The binder covers an exposed strand of the bacterial osmotically inducible protein C, together with the helices and loops beside it. This surface offers backbone groups for strand pairing, patches of hydrophobic side chains and several acidic residues.

Target sequence: MATNPSIVSVETARGKFQQTVRVGKHVFLADEPETFGGTDSGPSPYDLLLAALGSCTSMTMKMYADRKSIPLDGVHIELEHSREHVEDCKSCNNDDNRIDVIDRAITLHGDLTDEQRQRLLEIALKCPVHRTLENRIDIHTVEVRD

The starting design, a 72-residue minibinder: DVYAEAERFAAFLRAMGAEEAARLLANPDVKRVDADVDITPDGDDVVVTLTITIFYNDGRVWRFRYFFRFKN

Computed backbone of the complex, before any changes:
């Protein structure tokens, strides 16, 4: 029976870390670098997280630009995730005062006015994946037996 | 010049950061938000950085940094 939710399946594949990822008709590999014991046959889990955020950011700006007839010719985003030590962070949990940091470097291509550039950058902050990461996430886990 | 352009953009980012911080603080799970804008040289270029740090009541912390380069 088909409903609307998208189902992503992940199955172990060759080697220590390689996974086959399926969503609809799309199939690709996830893995780890060889220095971590993988086969470097696909992006790592955190690479995929950043790709989701970057794609969402770019798509959201593109959609807005199209709707408003803003002459956006392209978007380039470089993303990086890191864990940084923050001294004197008494509000942090017991993970040794480390925080998660996501960097986004955004380049907008097109004959854009300052107002148009500013509006697009405001929209970039509103992408749904970004907001999901900012909010509380309930994760439910069950074992499916067969 | 490139610094004058960067300063105008930084003013925009400070306003945007303040608005975002206010939105985030309305979330009952959020304890504190810091929003900072910095202008730094990088060779002949200038980089303007907006940093938003979100502290949650449960101890989780997220930091998002946005980099905008102005070429000279």
């Amino acid at each position: 029976m088909a409903t609307n939710p998208s189902i992503v399946s992940v199955e172990t594949a060759r080697g220590k870390f390689q996974q086959t990822v399926r969503v609809g008709k799309h199939v690709f590999l996830a893995d780890e670098p060889e220095t971590f014991g993988g086969t470097d046959s696909g992006p790592s889990p955190y690479d995929l997280l950043l790709a989701a955020l970057g794609s969402c950011t770019s798509m959201t700006m593109k959609m807005y630009a199209d709707r408003k007839s803003i002459p956006l010719d392209g978007v380039h985003i470089e993303l990086e995730h890191s864990r940084e030590h923050v001294e004197d962070c008494k509000s942090c949990n017991n993970d040794d005062n480390r925080i998660d940091v996501i960097d986004r470097a955004i380049t907008l291509h097109g004959d854009l006015t300052d107002e148009q550039r500013q509006r697009l950058l405001e929209i970039a902050l509103k992408c749904p994946v970004h907001r999901t990461l900012e909010n509380r996430i309930d994760i439910h886990t069950v074992e499916v037996r067969d | 010049d490139v610094y004058a352009e960067a300063e105008r953009f930084a003013a925009f980012l400070r306003a945007m950061g303040a608005e975002e911080a206010a939105r985030l603080l309305a979330n009952p799970d959020v304890k504190r938000v810091d929003a900072d804008v910095d202008i730094t040289p990088d060779g002949d270029d200038v980089v303007v950085t907006l940093t938003i740090t979100i502290f949650y009541n449960d101890g989780r912390v997220w930091r998002f940094r946005y980099f905008f380069r102005f070429k000279n």

The binder's third strand pairs with target residues D100 to R104, while its first helix lies against target Q118, L121, E122 and L125. All structures and binding outcomes here are computer predictions, not measurements. Each mutant is made from the current lead, initially the starting design, and compared with it. Changes are always in the binder.

The F12->R + R65->K mutant is predicted to engage the target far less strongly than the current lead. Helix residue F12 originally rests on target Q118 and E122, and R65, on the third strand, forms salt bridges with target E84 and D103. Lysine keeps the charge but has fewer hydrogen bond donors. The mutant has no reliable docked structure, and either change could be responsible.

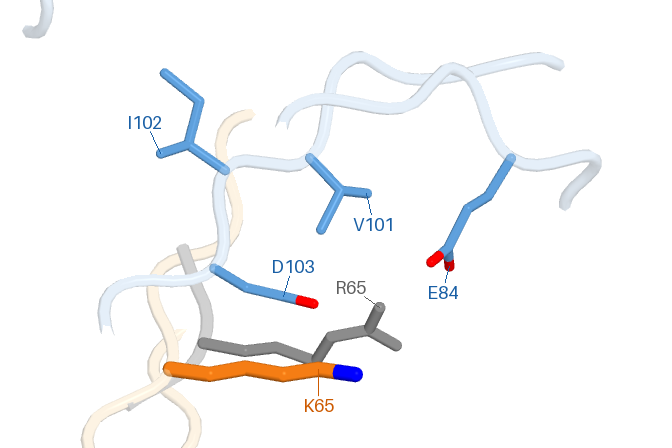
R65->K beside target E84, V101, I102 and D103, with the old side chain gray, the new one orange and target residues blue. Dashes in these pictures mark polar contacts in a single prediction; the text goes by what most predictions agree on, which may be fewer bonds.

Should R63->L + R65->Q be made, recognition of the target is expected to deteriorate sharply. Both strand arginines pair with target E84, and R63 also lies across target I99 and V101. The model cannot place this mutant confidently, plausibly because neutral side chains leave the acidic patch without partners.

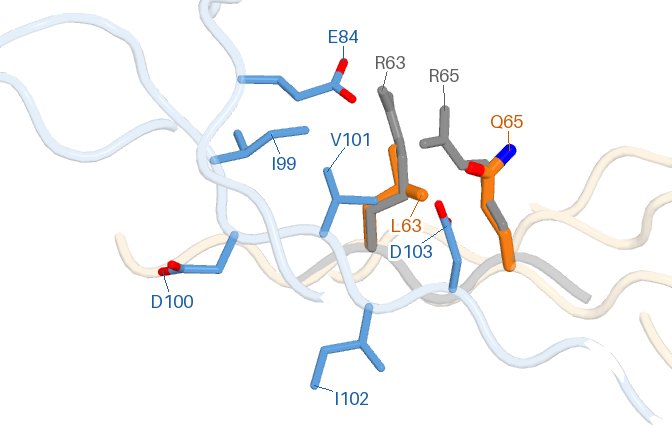
R63->L + R65->Q with target E84 and I99 to D103.

For L24->Y + Y56->F + F64->V, the computed verdict is a large loss. In the lead, helix residue L24 and second-strand Y56 touch target E134, with Y56 hydrogen bonding to its backbone, while third-strand F64 meets target I102 and H130. Losing a hydroxyl, shrinking a ring or crowding E134 could each explain why no dependable complex emerges.

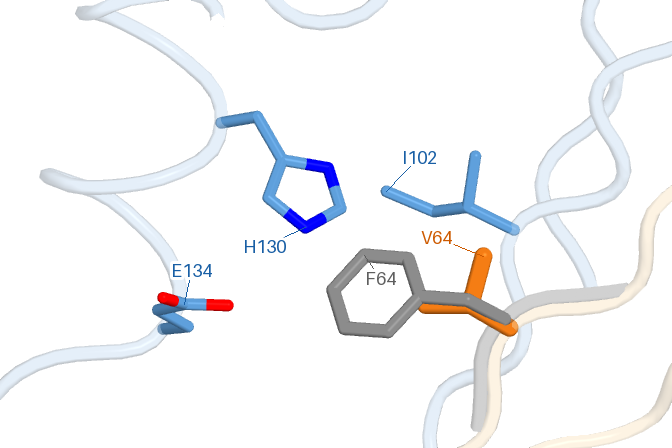
F64->V near target I102, H130 and E134.

With F68->G, predicted affinity falls steeply. F68, late in the third strand, sits against target L121. Glycine removes that hydrophobic contact and makes the strand more flexible, and either effect may account for the binder's now uncertain placement.

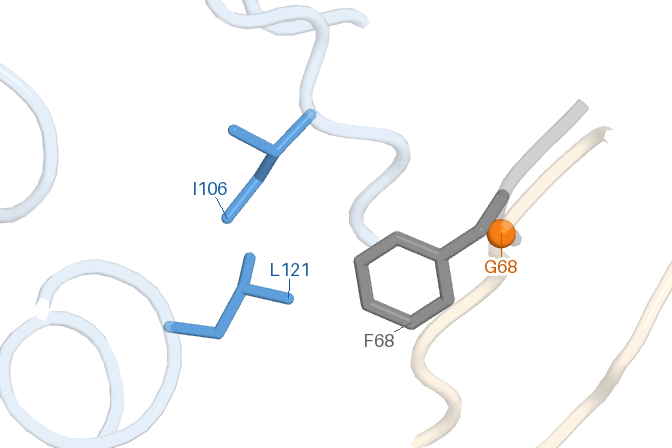
F68->G near target I106 and L121.

Under F12->T + L24->R + V61->E, modelled binding is far worse. Three hydrophobic contacts turn polar together: F12 on target Q118 and E122, L24 on target E134, and third-strand V61 on target C92 and I99. Without a trustworthy structure, their costs cannot be separated.

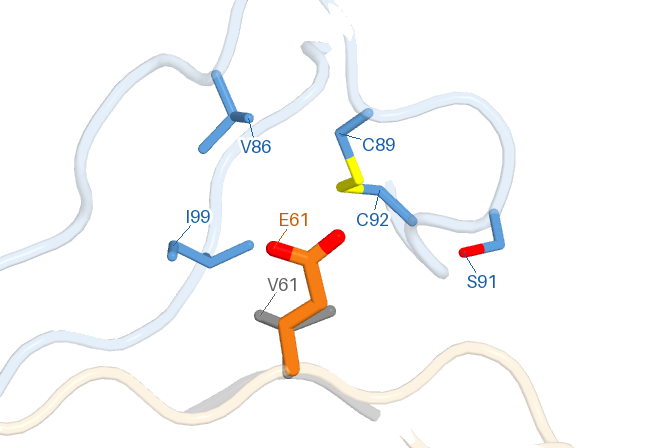
V61->E among target V86, C89, S91, C92 and I99.

Here R60->T + V61->I + R63->T greatly lowers predicted binding. The new residues generally suit strands, yet the mutant finds no convincing position. Threonine is probably too short to replace the hydrogen bond from R60 to the backbone of target N135, and it cannot reproduce the salt bridge from R63 to target E84.

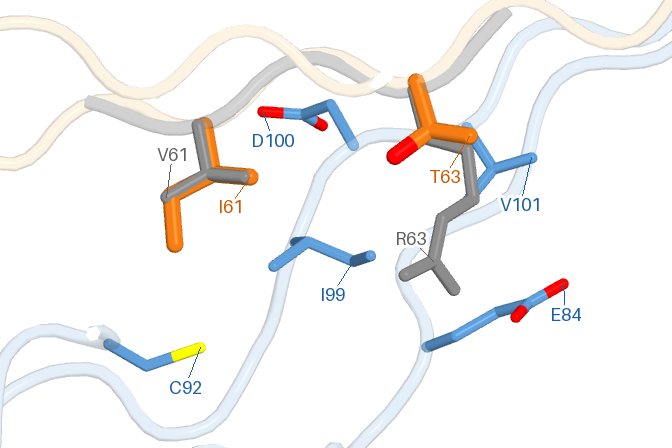
R63->T + V61->I with target E84, C92 and I99 to V101.

The F12->Y + F67->I mutant is predicted to engage the target about as strongly as the current lead. Y12 adds hydrogen bonds to target E122 and the Q118 backbone. On the third strand, I67 keeps the contacts with target D103 and A105 and extends backbone pairing to target I106. The extra bonds bring no clear benefit, so the starting design remains the lead.

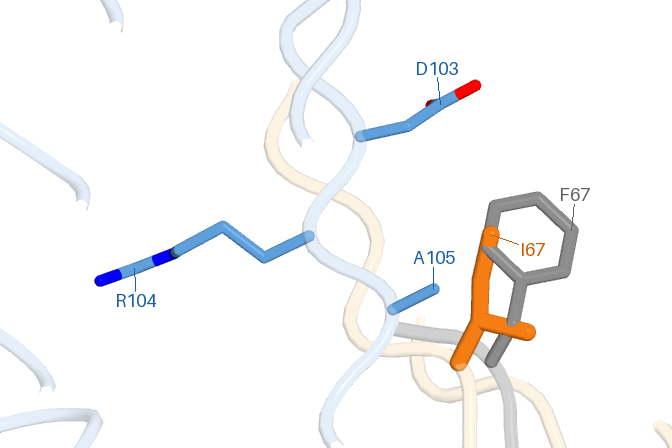
F67->I against target D103, R104 and A105.

Should D29->E + Y56->A be made, recognition is expected to deteriorate badly. Loop residue D29 only grazes target R136, whereas Y56 holds target E134 through both packing and a hydrogen bond. Losing the tyrosine seems the likelier cause, though the changes are not separated and the mutant's docking is unreliable.

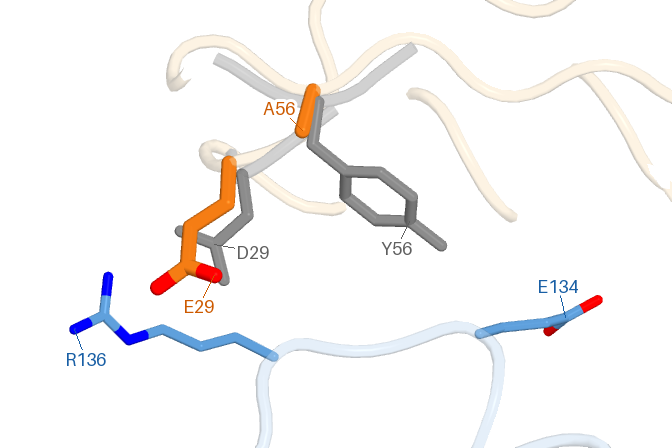
Y56->A + D29->E near target E134 and R136.

For R63->F, the computed verdict is a large loss. Phenylalanine could in principle cover target I99 and V101, but it cannot form a salt bridge with target E84, and no credible complex results. This single change suggests that position 63 needs arginine's charge or flexible reach, consistent with the leucine and threonine mutants.

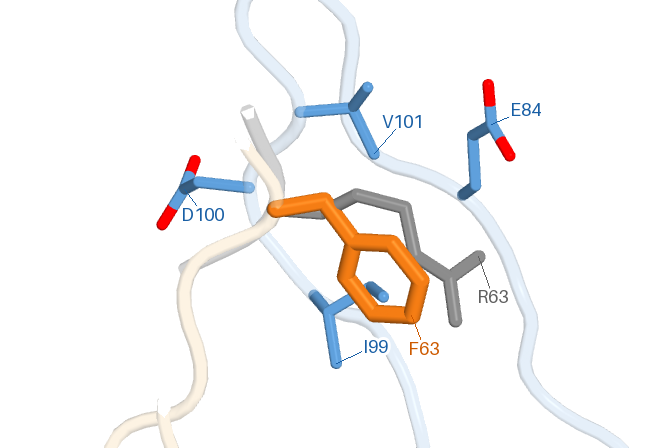
R63->F with target E84, I99, D100 and V101.

With R65->D, predicted affinity falls sharply. The backbone still pairs with target I102 and R104, but the salt bridges to target E84 and D103 vanish, and a negative charge now sits beside D103. Strand pairing apparently cannot compensate for mismatched side-chain charges.

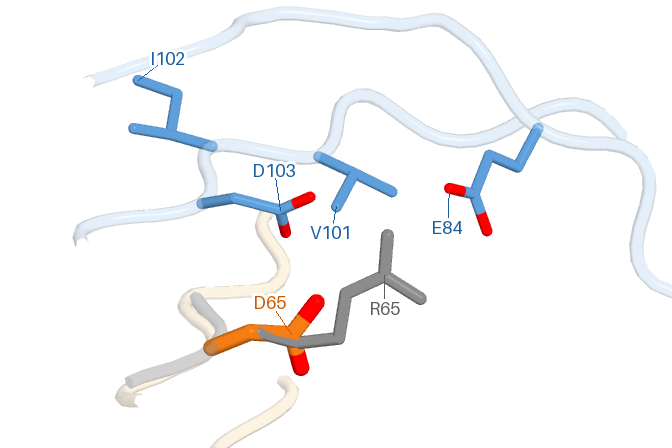
R65->D with target E84, V101, I102 and D103.

Under F12->Y + F55->L + Y66->R, modelled binding is much worse. In the lead, second-strand F55 touches target S91, while third-strand Y66 hydrogen bonds to target R104 and leans on target L125. Since Y12 is tolerated in an earlier mutant, repulsion between R66 and target R104 is one possible cause, but the structure is too uncertain to confirm it.

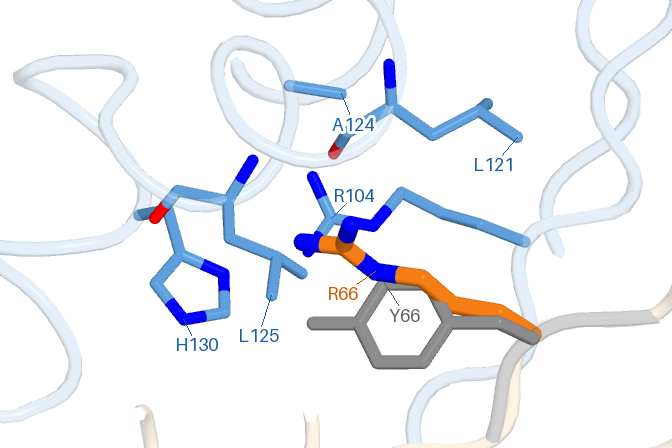
Y66->R, laid onto the earlier design's pose, near target R104, L121, L125 and H130.

Here F55->R + F64->W lowers predicted binding. R55 gives up target S91 and scarcely reaches target E87. W64 keeps target I102 and H130 and adds L53 and L133, while binder Y56 loses its packing against target E134. The larger ring may gain contacts at a neighbour's expense, though R55 could equally be at fault.

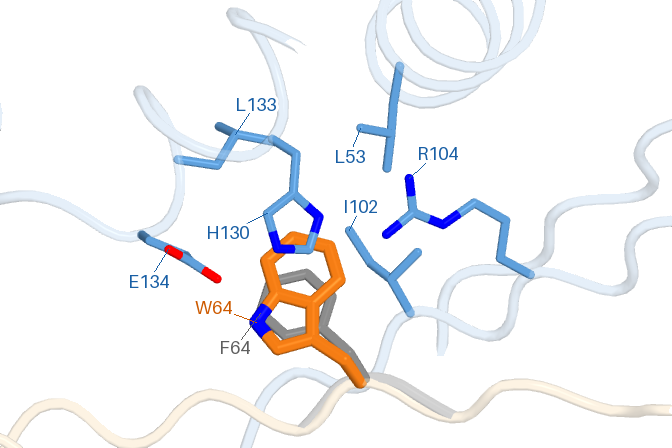
F64->W among target L53, I102, H130, L133 and E134.

The Y66->T + F67->I mutant is predicted to engage the target more strongly than the current lead. T66 only brushes target R104 and L125, surrendering the tyrosine's hydrogen bond, while I67 again extends backbone pairing to target I106. Both new residues are beta-branched and favor strand geometry, which may outweigh the lost contacts. This mutant becomes the current lead.

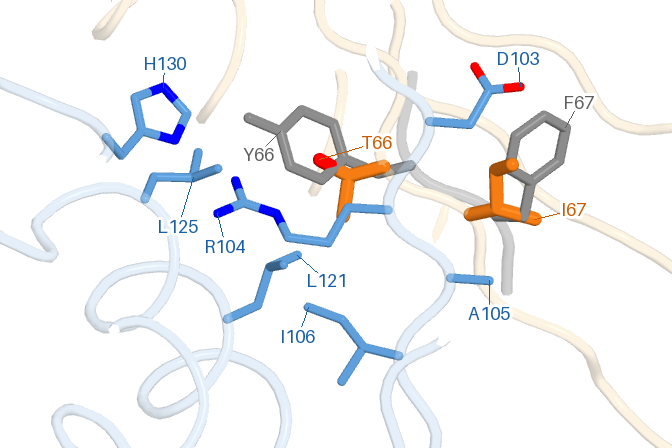
F67->I + Y66->T along target D103 to I106, near L125.

Should E20->R be made, recognition is expected to continue essentially unaltered. In the helix, E20 pairs with target R131 but lies close to the like charge of target E134. R20 instead bridges to E134 and hydrogen bonds to the backbone of target L125. However, binder R23 loses its own bridge to E134, perhaps cancelling the benefit. The lead is unchanged.

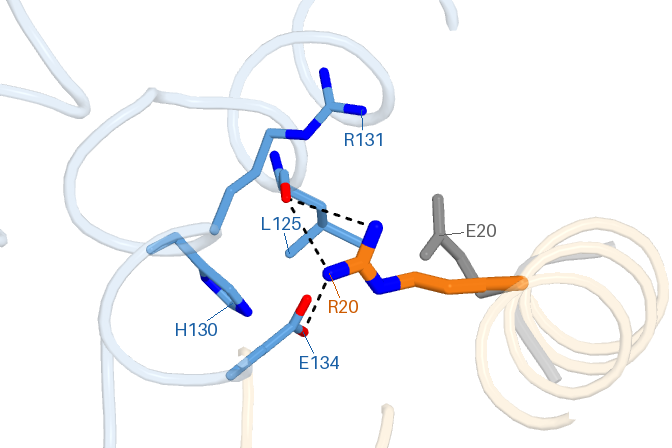
E20->R near target L125, H130, R131 and E134.

For F12->Y alone, the computed verdict is neutral. Tyrosine again adds hydrogen bonds to target Q118 and E122, where phenylalanine only packs. Such bonds may do little more than replace bonds to water. The lead keeps F12.

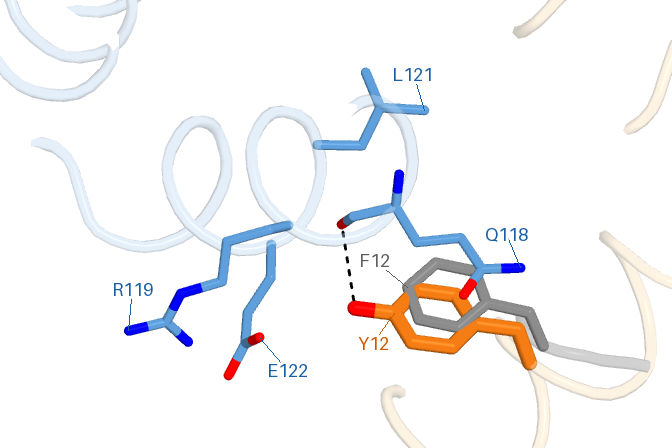
F12->Y against target Q118, R119, L121 and E122.

With W62->L, predicted affinity rises. The third-strand tryptophan lies on target D100 and I102 and hydrogen bonds to the backbone of target L133, whereas leucine makes only glancing contact with D100, L133 and E134. The contacts do not explain this gain. L62 joins T66 and I67 in the current lead.

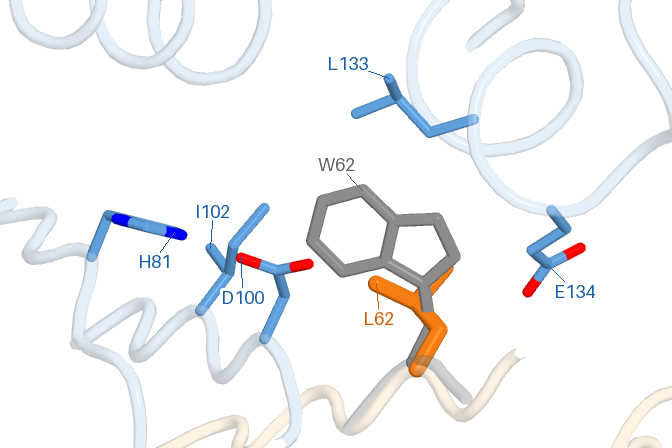
W62->L near target D100, I102, L133 and E134.

Under L24->Y + I67->Q, modelled binding is far worse. Y24 gains a hydrogen bond to target E134, but Q67 loses the packing on target D103 and the backbone bond to target I106. Binder F12 also slips off target E122. Weaker strand pairing is a reasonable inference, although both mutants containing Y24 fare badly, so its bulk may contribute.

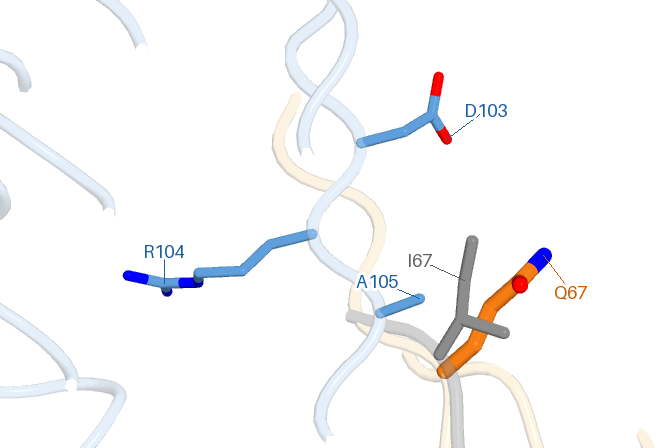
I67->Q against target D103, R104 and A105.

Here F12->Y + E20->R + V61->G raises predicted binding. Y12 hydrogen bonds to target Q118 and E122, and R20 turns a repulsion with target E134 into a salt bridge. G61 trades valine's contact with target I99 for a backbone hydrogen bond to target D100. The first two changes are individually neutral on an earlier lead, so the gain may come from glycine or from the combination. All three are carried forward.

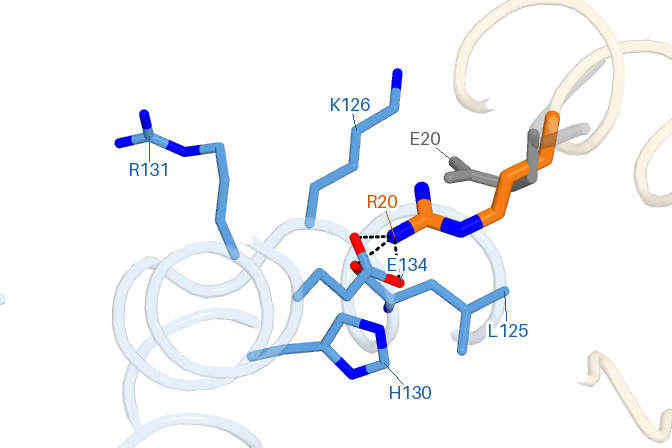
E20->R with target L125, K126, H130, R131 and E134.

The Y12->W + D58->Y mutant is predicted to engage the target more strongly than the current lead. W12 drops the tyrosine's hydrogen bonds and lays a broader ring over target Q118 and E122. In a binder loop, D58 hardly reaches target N93, whereas Y58 bonds to it through the backbone and rests against target R136. Added aromatic surface at either site may explain the gain, and both changes are kept.

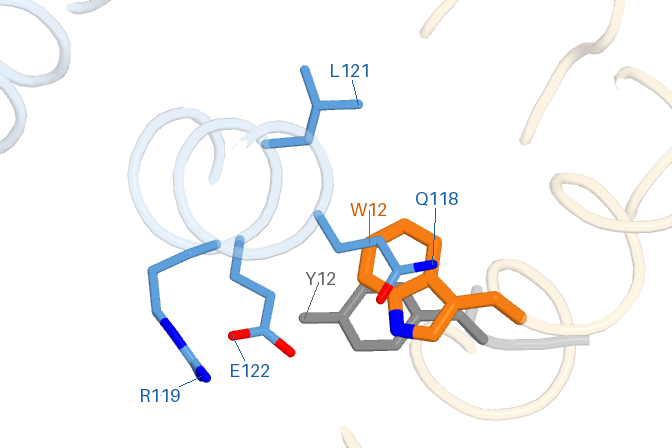
Y12->W against target Q118, R119, L121 and E122.

This mutant is the best design overall, with a confidently modelled interface and far better predicted binding than the start. It carries F12->W + E20->R + D58->Y + V61->G + W62->L + Y66->T + F67->I.

Its sequence: DVYAEAERFAAWLRAMGAERAARLLANPDVKRVDADVDITPDGDDVVVTLTITIFYNYGRGLRFRTIFRFKN

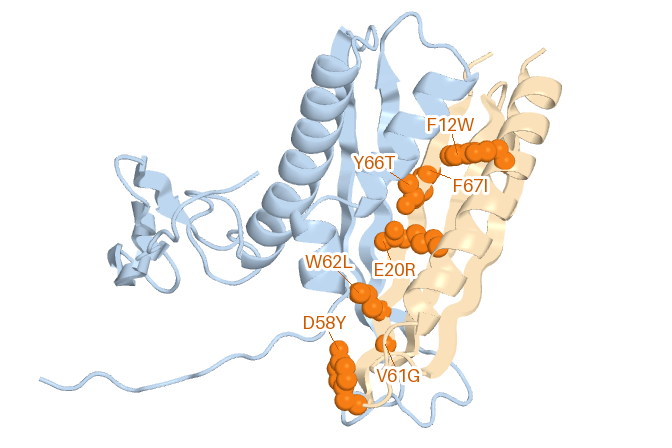
The whole final complex, with the target pale blue, the binder pale orange and side chains that differ from the start as orange spheres.

Against this target, the predictions favor a binder strand paired along target D100 to I106. On that strand they favor arginines at 63 and 65 facing target E84 and D103, a beta-branched hydrophobic residue at 67, and phenylalanine at 68 against target L121. Binder Y56 and F64 also appear worth keeping, though they are changed only in combinations. Smaller side chains can serve well: leucine at 62 helps by itself, while glycine at 61 and threonine at 66 belong to improved combinations.

Around the strand, the favored design has an aromatic ring at 12 over target Q118 and E122, arginine at 20 and leucine at 24 beside target E134, and tyrosine at 58 against target R136. The predictions argue against removing the positive charges at 63 and 65, placing an acid beside target D103, or stripping the side chain from 68. They also give no reason to assume that an extra hydrogen bond or a larger side chain will help by itself.